The starting design is a 65-residue minibinder, with two helices and the loop between them lying against a bacterial 2Fe-2S ferredoxin-type domain-containing protein. Every structure and outcome here comes from a model's prediction, and none from an experiment.

The target: MTEVVIQPAGFTIDVDPGETLAESAWRQGYRWPTTCWGQAECMVCAALVVAGETATVPADAAEEEAMRLRMPRHLRRPESRLACRLMFSDDGAVVEKKGVRPPPDPQTDPEGANT

The starting binder: SLEKYFRIFLRILNRQYEQVSDFFEEVIENPPEDPEETRRFLRKLRRLIFRQAMKDFIKYILANQ

Computed backbone of the complex, before any changes:
Amino acid sequence: MTEVVIQPAGFTIDVDPGETLAESAWRQGYRWPTTCWGQAECMVCAALVVAGETATVPADAAEEEAMRLRMPRHLRRPESRLACRLMFSDDGAVVEKKGVRPPPDPQTDPEGANT
Amino acid sequence: SLEKYFRIFLRILNRQYEQVSDFFEEVIENPPEDPEETRRFLRKLRRLIFRQAMKDFIKYILANQ
């Protein structure tokens, strides 16, 4: 289990071995922005690894190709990764992504799902 | 009735757009060197959003029969 710091929100997400950041986030009830749910098509899950890059598993050729083909060039940075492909080998990474939200607390107010 | 289902679909679609709103703003607020590339991307993104909303809508319908 690897702890990843999420900015700007400031909380951590625990990422299980063999899972991507987005997969671990979704399974634990975090909202990690997406529309394609891990297909590397929409680029919505894209984030920046702003610290601790050595704790990440490097992007493979498929992830790099997906970003090359589909991500607008003005948004692509050397630090860009797809959270639906990003895995970690160690603690200490800091990932920047707007719109990541913690799990709702089902015991206090889960009821935002009215029709 | 058809009105009820259309309203449910719009709610699902709106929820998808809420998820992508920060990213969408980032795409349009960082003006590109190539506006055609950005327009093509946004058209593809809208198509993917609609596709997912339709998948979610069908799941909802089948689960509530």

The binder meets a surface made mostly of loops. From its first helix, Q16 and Q19 hydrogen-bond to the target's T35 and T34, while V20, F23 and V27 lie across the target's M43, V44 and L75. The binder's loop runs past the target's R73 and H74. Its second helix sets E37 against the target's R73, F41 against M43, R70 and P72, and L48, I49, R51 and Q52 along the target's stretch from T35 to C42.

Each mutant is built on the template, the best design so far, and compared with it. In a mutation's name, the position is always the binder's.

## Glutamate at 16

Does Q16E raise affinity, lower it or leave it alone? It is predicted to lower it. The new glutamate keeps the hydrogen bond to the target's T35, but the binder's Q19 loses its bond to the backbone of the target's T34. Glutamate has nearly the shape of glutamine, so the likely problem is a negative charge beside a loop that offers no salt bridge.

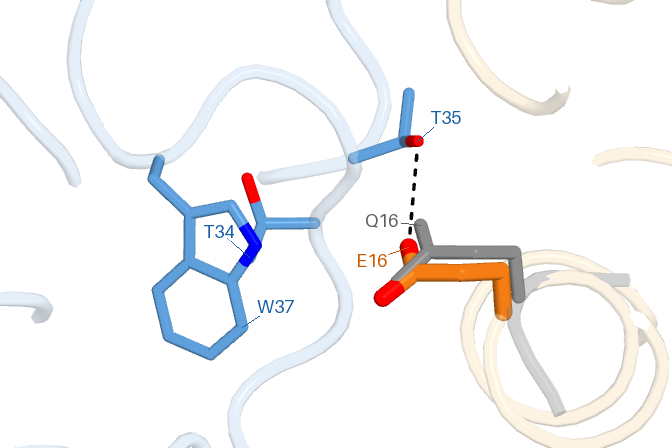
Q16E near the target's T34, T35 and W37, with the old side chain gray, the new one orange and target residues blue. These views use one predicted model apiece and draw its polar contacts as dashes; only those that persist from model to model count as bonds in the text.

## Tryptophan at 37

Should we worry about E37W? Yes, binding is predicted to worsen. The binder's glutamate forms a salt bridge with the target's R73 and hydrogen-bonds to its backbone. Tryptophan gives up both and rests against the target's R70, M71 and P72. The broad ring apparently cannot make up for a well-placed charge.

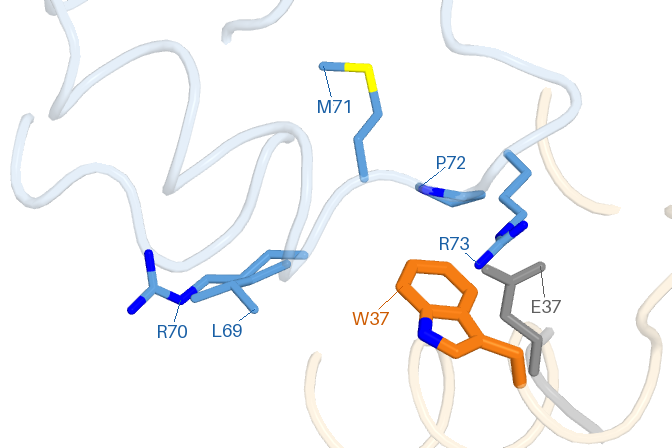
E37W beside the target's R70, M71, P72 and R73.

## Alanine at 20

What's the verdict on V20A? Unfavourable, with much weaker predicted binding. Alanine still reaches the target's V44, but the binder's Q16 and D34 lose their links to the target's T35 and R73. Valine's branched side chain probably fills space that helps seat the whole helix.

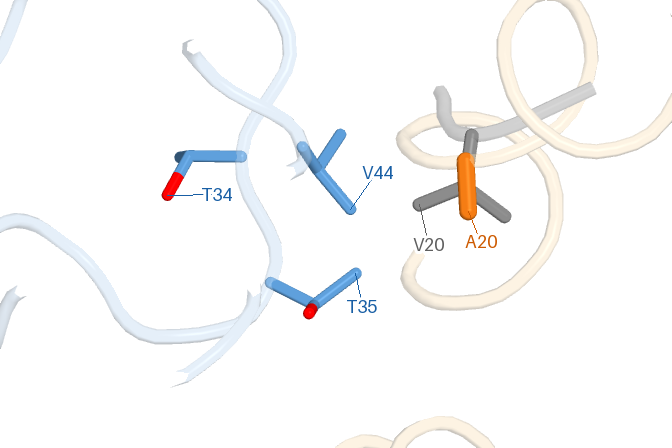
V20A with the target's T34, T35 and V44.

## Phenylalanine at 49

Would I49F hurt the binder's grip? Yes, it is expected to weaken it greatly. Isoleucine in the second helix sits against the target's T35, which phenylalanine only grazes, and the binder's Q16 loses its hydrogen bond to that threonine. Both side chains are hydrophobic, so shape seems to be the issue.

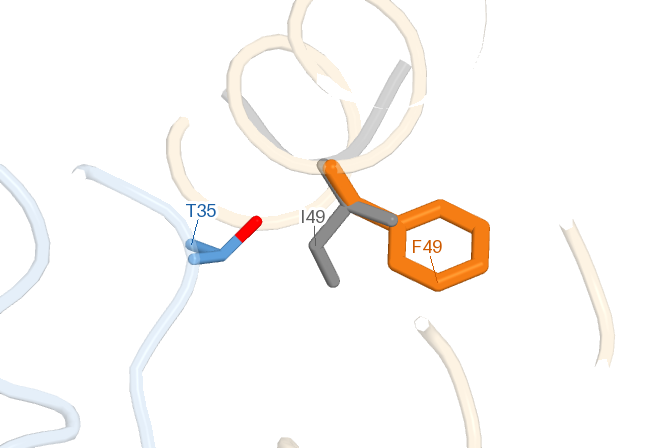
I49F next to the target's T35.

## Alanine at 16

Is Q16A helpful, harmful or neutral? Neutral, by prediction. Alanine drops the hydrogen bond to the target's T35 and makes no lasting contact, while the binder's Q19 picks up the target's R31. The bond looks dispensable, which supports the idea that Q16E suffers from its charge.

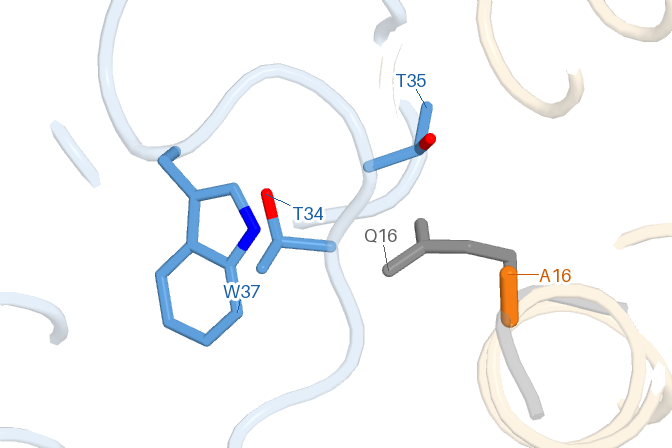
Q16A near the target's T34, T35 and W37.

## Phenylalanine at 26

Is E26F cause for concern? Yes, predicted binding is far worse. The original glutamate in the first helix only brushes the target's L75, yet the mutant cannot be placed on the target with any confidence. That leaves no trustworthy contacts to explain the loss.

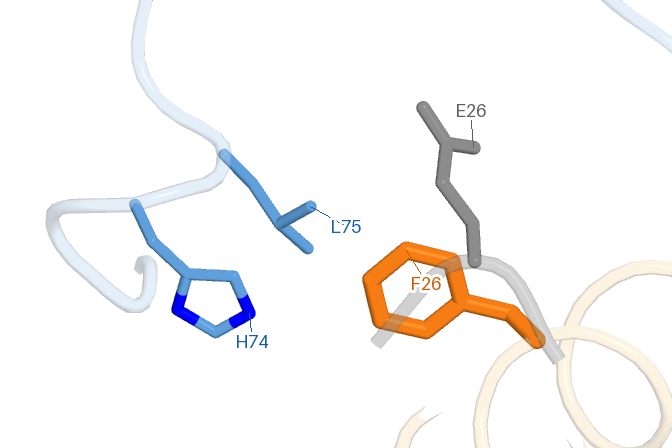
E26F laid onto the earlier design's pose, with the target's H74 and L75.

## Proline at 26

How does E26P come out? Unfavourably, with weaker predicted binding. Proline makes no lasting target contact. The binder's D22, F23 and N30 lose contact with the target's K98, M43 and H74 respectively, though the binder's T38 gains H74. Proline may distort the helix, but phenylalanine fares worse still, so the glutamate may also matter in a way its contacts don't show.

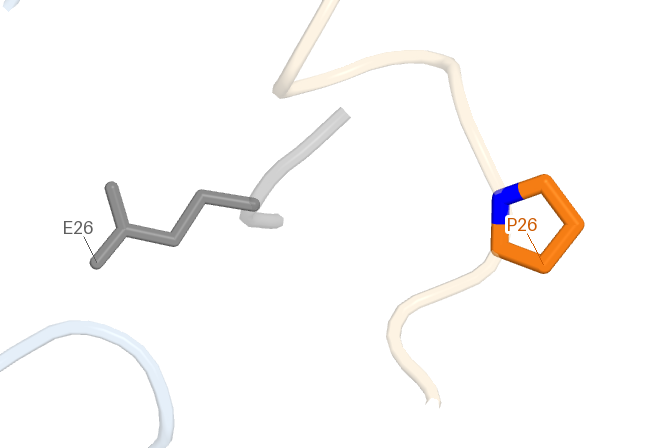
E26P with the old binder laid onto the new pose, and no target residue close enough to draw.

## Glycine at 30

Would N30G loosen the binder's hold? No, it is predicted to tighten it. Asparagine in the binder's loop makes a backbone hydrogen bond to the target's H74, which glycine only skims, while the binder's Q19 gains contact with the target's R31. These changes don't readily explain the gain. Glycine allows backbone angles that other residues resist, so it may ease the turn out of the first helix. N30G joins the template.

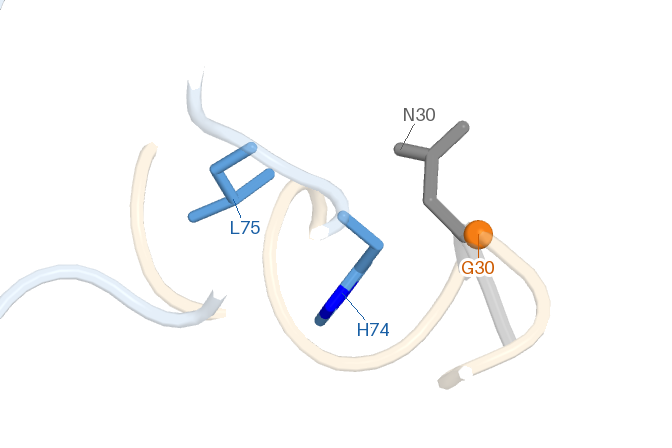
N30G beside the target's H74 and L75.

## Glutamine at 15

Does R15Q strengthen binding, weaken it or neither? Neither, in the prediction. The position is in the first helix, and neither side chain holds a contact with the target. The binder's E18 gains a salt bridge with the target's R31, to no clear benefit. The template keeps its arginine.

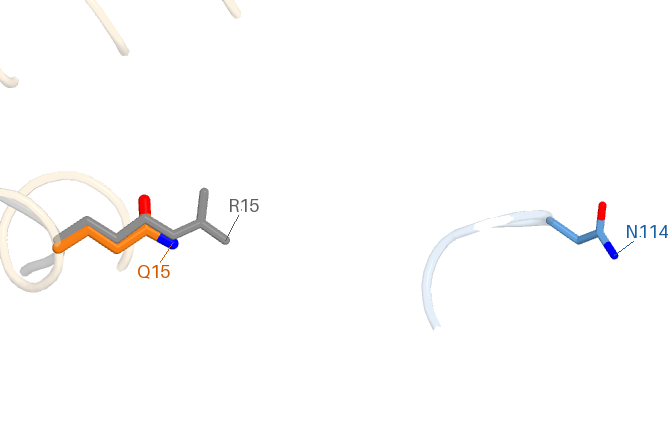
R15Q with the target's N114.

## Phenylalanine at 48

Need we worry about L48F? No, predicted binding is about the same. Like leucine, the ring lies against the target's E41 and C42, so this part of the second helix seems to have room for either. The binder's E18 gains the bridge to the target's R31, while the binder's Q16, Q19 and F41 each give up a contact. Leucine stays.

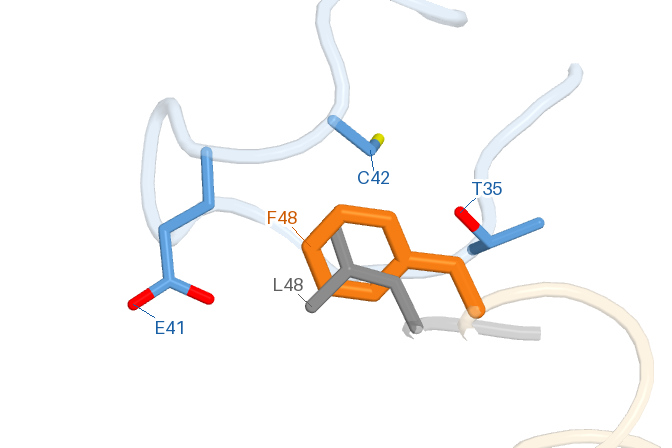
L48F with the target's T35, E41 and C42.

## Alanine at 23

What's the call on F23A? Unfavourable, with a large drop in predicted binding. The binder's phenylalanine spans the target's M43, V44 and L75, whereas alanine leaves them all and touches P33. The binder's V27 also loses its backbone bond to the target's H74, and a new salt bridge from the binder's E25 to the target's K98 doesn't compensate. The ring appears to anchor the first helix on this hydrophobic patch.

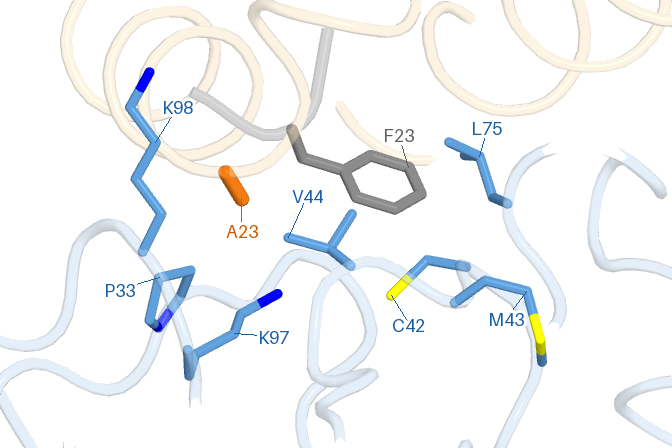
F23A among the target's P33, M43, V44, L75 and K98.

## Leucine at 41

Would F41L hurt the grip? Yes, the model has it weakening sharply. Leucine keeps the target's R70 and P72 but no longer reaches M43. Nearby, the binder's E37 loses its hold on the target's P72 and the backbone of R73, and the binder's E26 replaces V27 against the target's L75. Hydrophobicity alone seems insufficient here without the ring's reach.

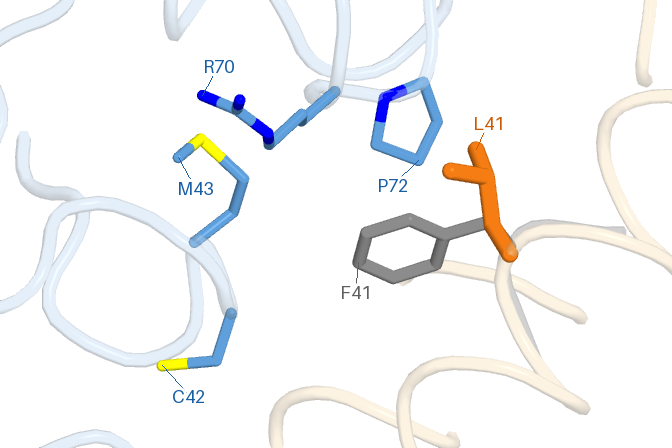
F41L with the target's C42, M43, R70 and P72.

## Glutamine at 18

Is E18Q a gain, a loss or a draw? A draw for predicted affinity. In this template the first-helix glutamate has no consistent partner, and glutamine only just reaches the target's R31. Removing the charge seems to cost little, and the mutation isn't kept.

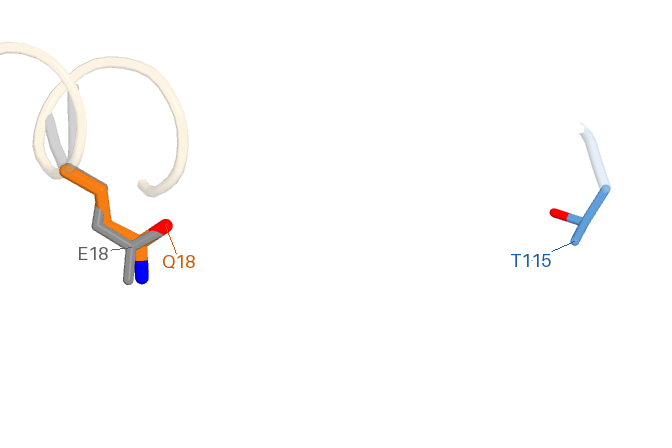
E18Q with the target's T115.

## Aspartate at 33

Should E33D make us nervous? No, it is predicted to leave binding much as it is. This loop residue trades a glancing contact with the target's R73 for one with H74. The charge is unchanged, and side-chain length probably matters little at the edge of the interface. The template stays the same.

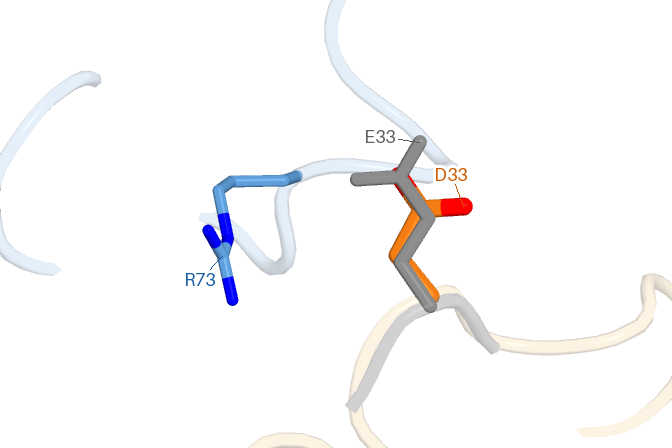
E33D near the target's R73.

## Proline at 41

What's the verdict on F41P? Unfavourable, with weaker modelled binding. Proline keeps only the target's P72, losing M43 and R70, and the binder's D34 loses its salt bridge to the target's R73. As with leucine, the missing M43 contact is a plausible cause. The contacts don't explain why proline, usually awkward in a helix, costs less than leucine.

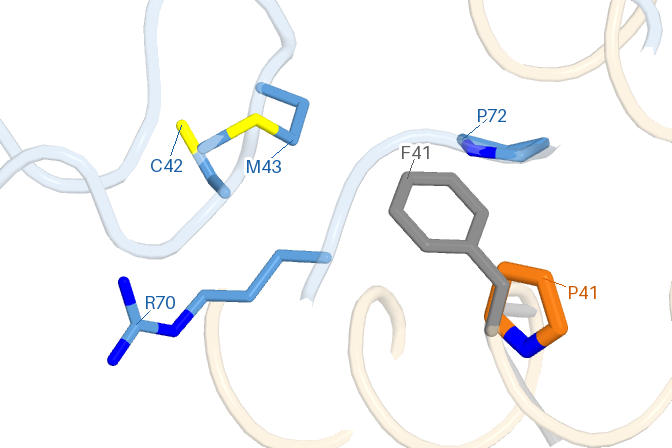
F41P with the target's C42, M43, R70 and P72.

## Methionine at 19

Would Q19M weaken the binder's hold? No, it is expected to strengthen it. The binder's glutamine lies against the target's R31 and P33 and hydrogen-bonds to the backbone of T34. Methionine gives up that bond and nestles against all of these residues, while the binder's E18 forms a salt bridge with R31. A flexible, nonpolar chain may suit the proline ring and the arginine's hydrocarbon stem better than an amide does. Q19M joins N30G in the template.

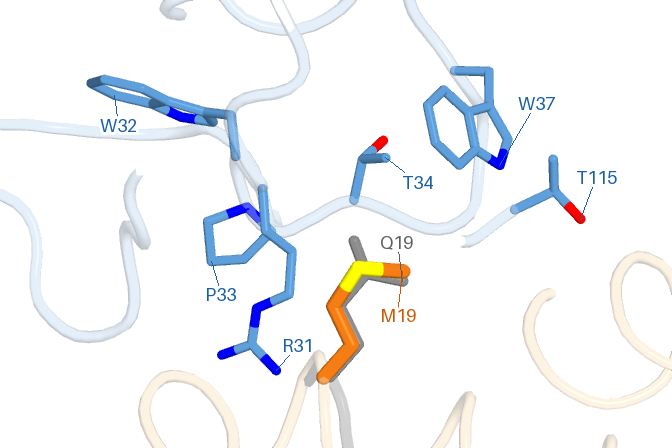
Q19M along the target's R31, W32, P33, T34 and W37.

## Arginine at 44

Does K44R enhance affinity, reduce it or leave it be? The prediction is essentially unchanged. Lysine in the second helix sits close to the target's R70, another positive charge. Arginine adds direct contact with R70 and a hydrogen bond to the backbone of the target's E41, but the like charges remain, and the binder's L48 loses a backbone bond to the target's T35. These effects may cancel, and lysine stays.

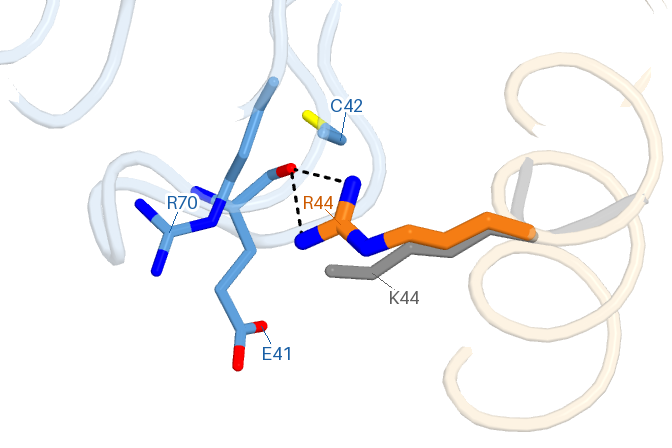
K44R near the target's E41, C42 and R70.

## Tyrosine at 41

Is F41Y anything to worry about? No, predicted binding holds steady. Tyrosine keeps the target's M43 and P72, lets go of R70 and adds a hydrogen bond to the backbone of C42. Set beside leucine and proline, this suggests that the position needs an aromatic ring that reaches M43. The extra bond brings no clear gain, so phenylalanine stays.

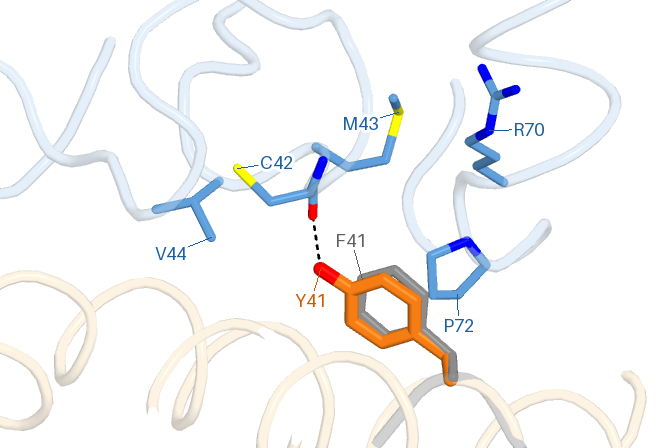
F41Y with the target's C42, M43, V44, R70 and P72.

## Glutamine at 51

Where does R51Q land? It is neutral, with predicted binding about the same. Arginine in the second helix forms a salt bridge with the target's E41, while glutamine has no lasting contact. The binder's K44 takes over as that glutamate's partner, which may offset this loss and some loosening around the binder's F41 and L48. The mutation isn't carried forward.

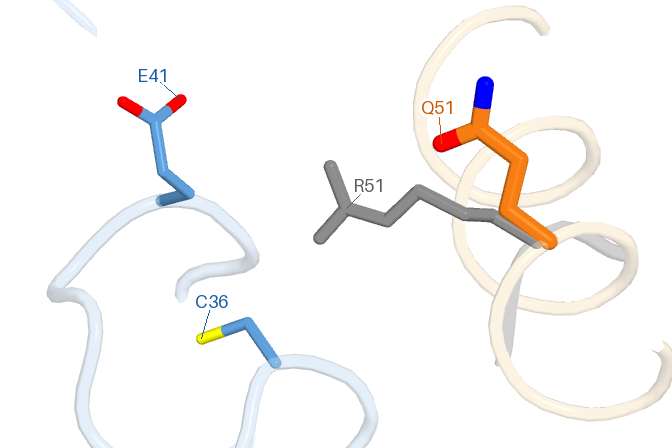
R51Q near the target's C36 and E41.

## What this target wants

The best design overall is N30G+Q19M. It is predicted to bind far better than the starting design, with a confidently modelled interface.

Its sequence: SLEKYFRIFLRILNRQYEMVSDFFEEVIEGPPEDPEETRRFLRKLRRLIFRQAMKDFIKYILANQ

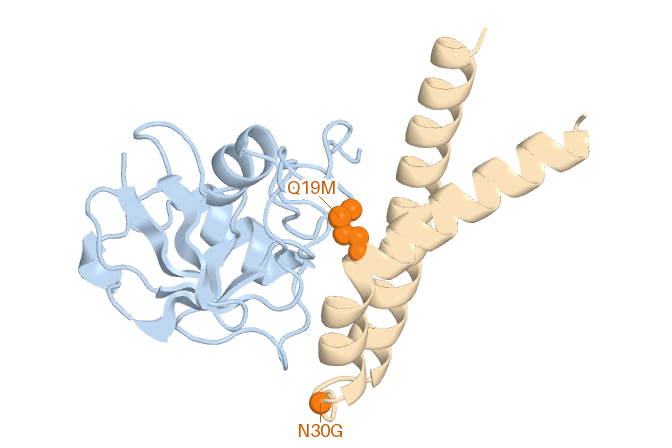
The whole final complex, with the target pale blue, the binder pale orange and the side chains that differ from the start as orange spheres.

The predictions favor a closely fitted hydrophobic centre. On the binder, that means phenylalanine at 23 and phenylalanine or tyrosine at 41, both reaching the target's M43. It also means valine at 20 against the target's V44, and isoleucine at 49 against the target's T35. Around that centre, they favor glutamate at 37 to pair with the target's R73, methionine at 19 along the target's R31 to T34, and glycine at 30 in the binder's loop.

Binder positions 15, 18, 33, 44, 48 and 51 tolerate the substitutions tried, and 16 tolerates alanine. A hydrogen bond or salt bridge gained or lost is, by itself, a poor guide to predicted binding.

The changes to avoid in the binder are shrinking 20 or 23, taking the aromatic ring from 41, and putting a bulky ring at 37 or 49. The predictions also argue against glutamate at 16, and against phenylalanine or proline at 26, even though the original residue there hardly meets the target.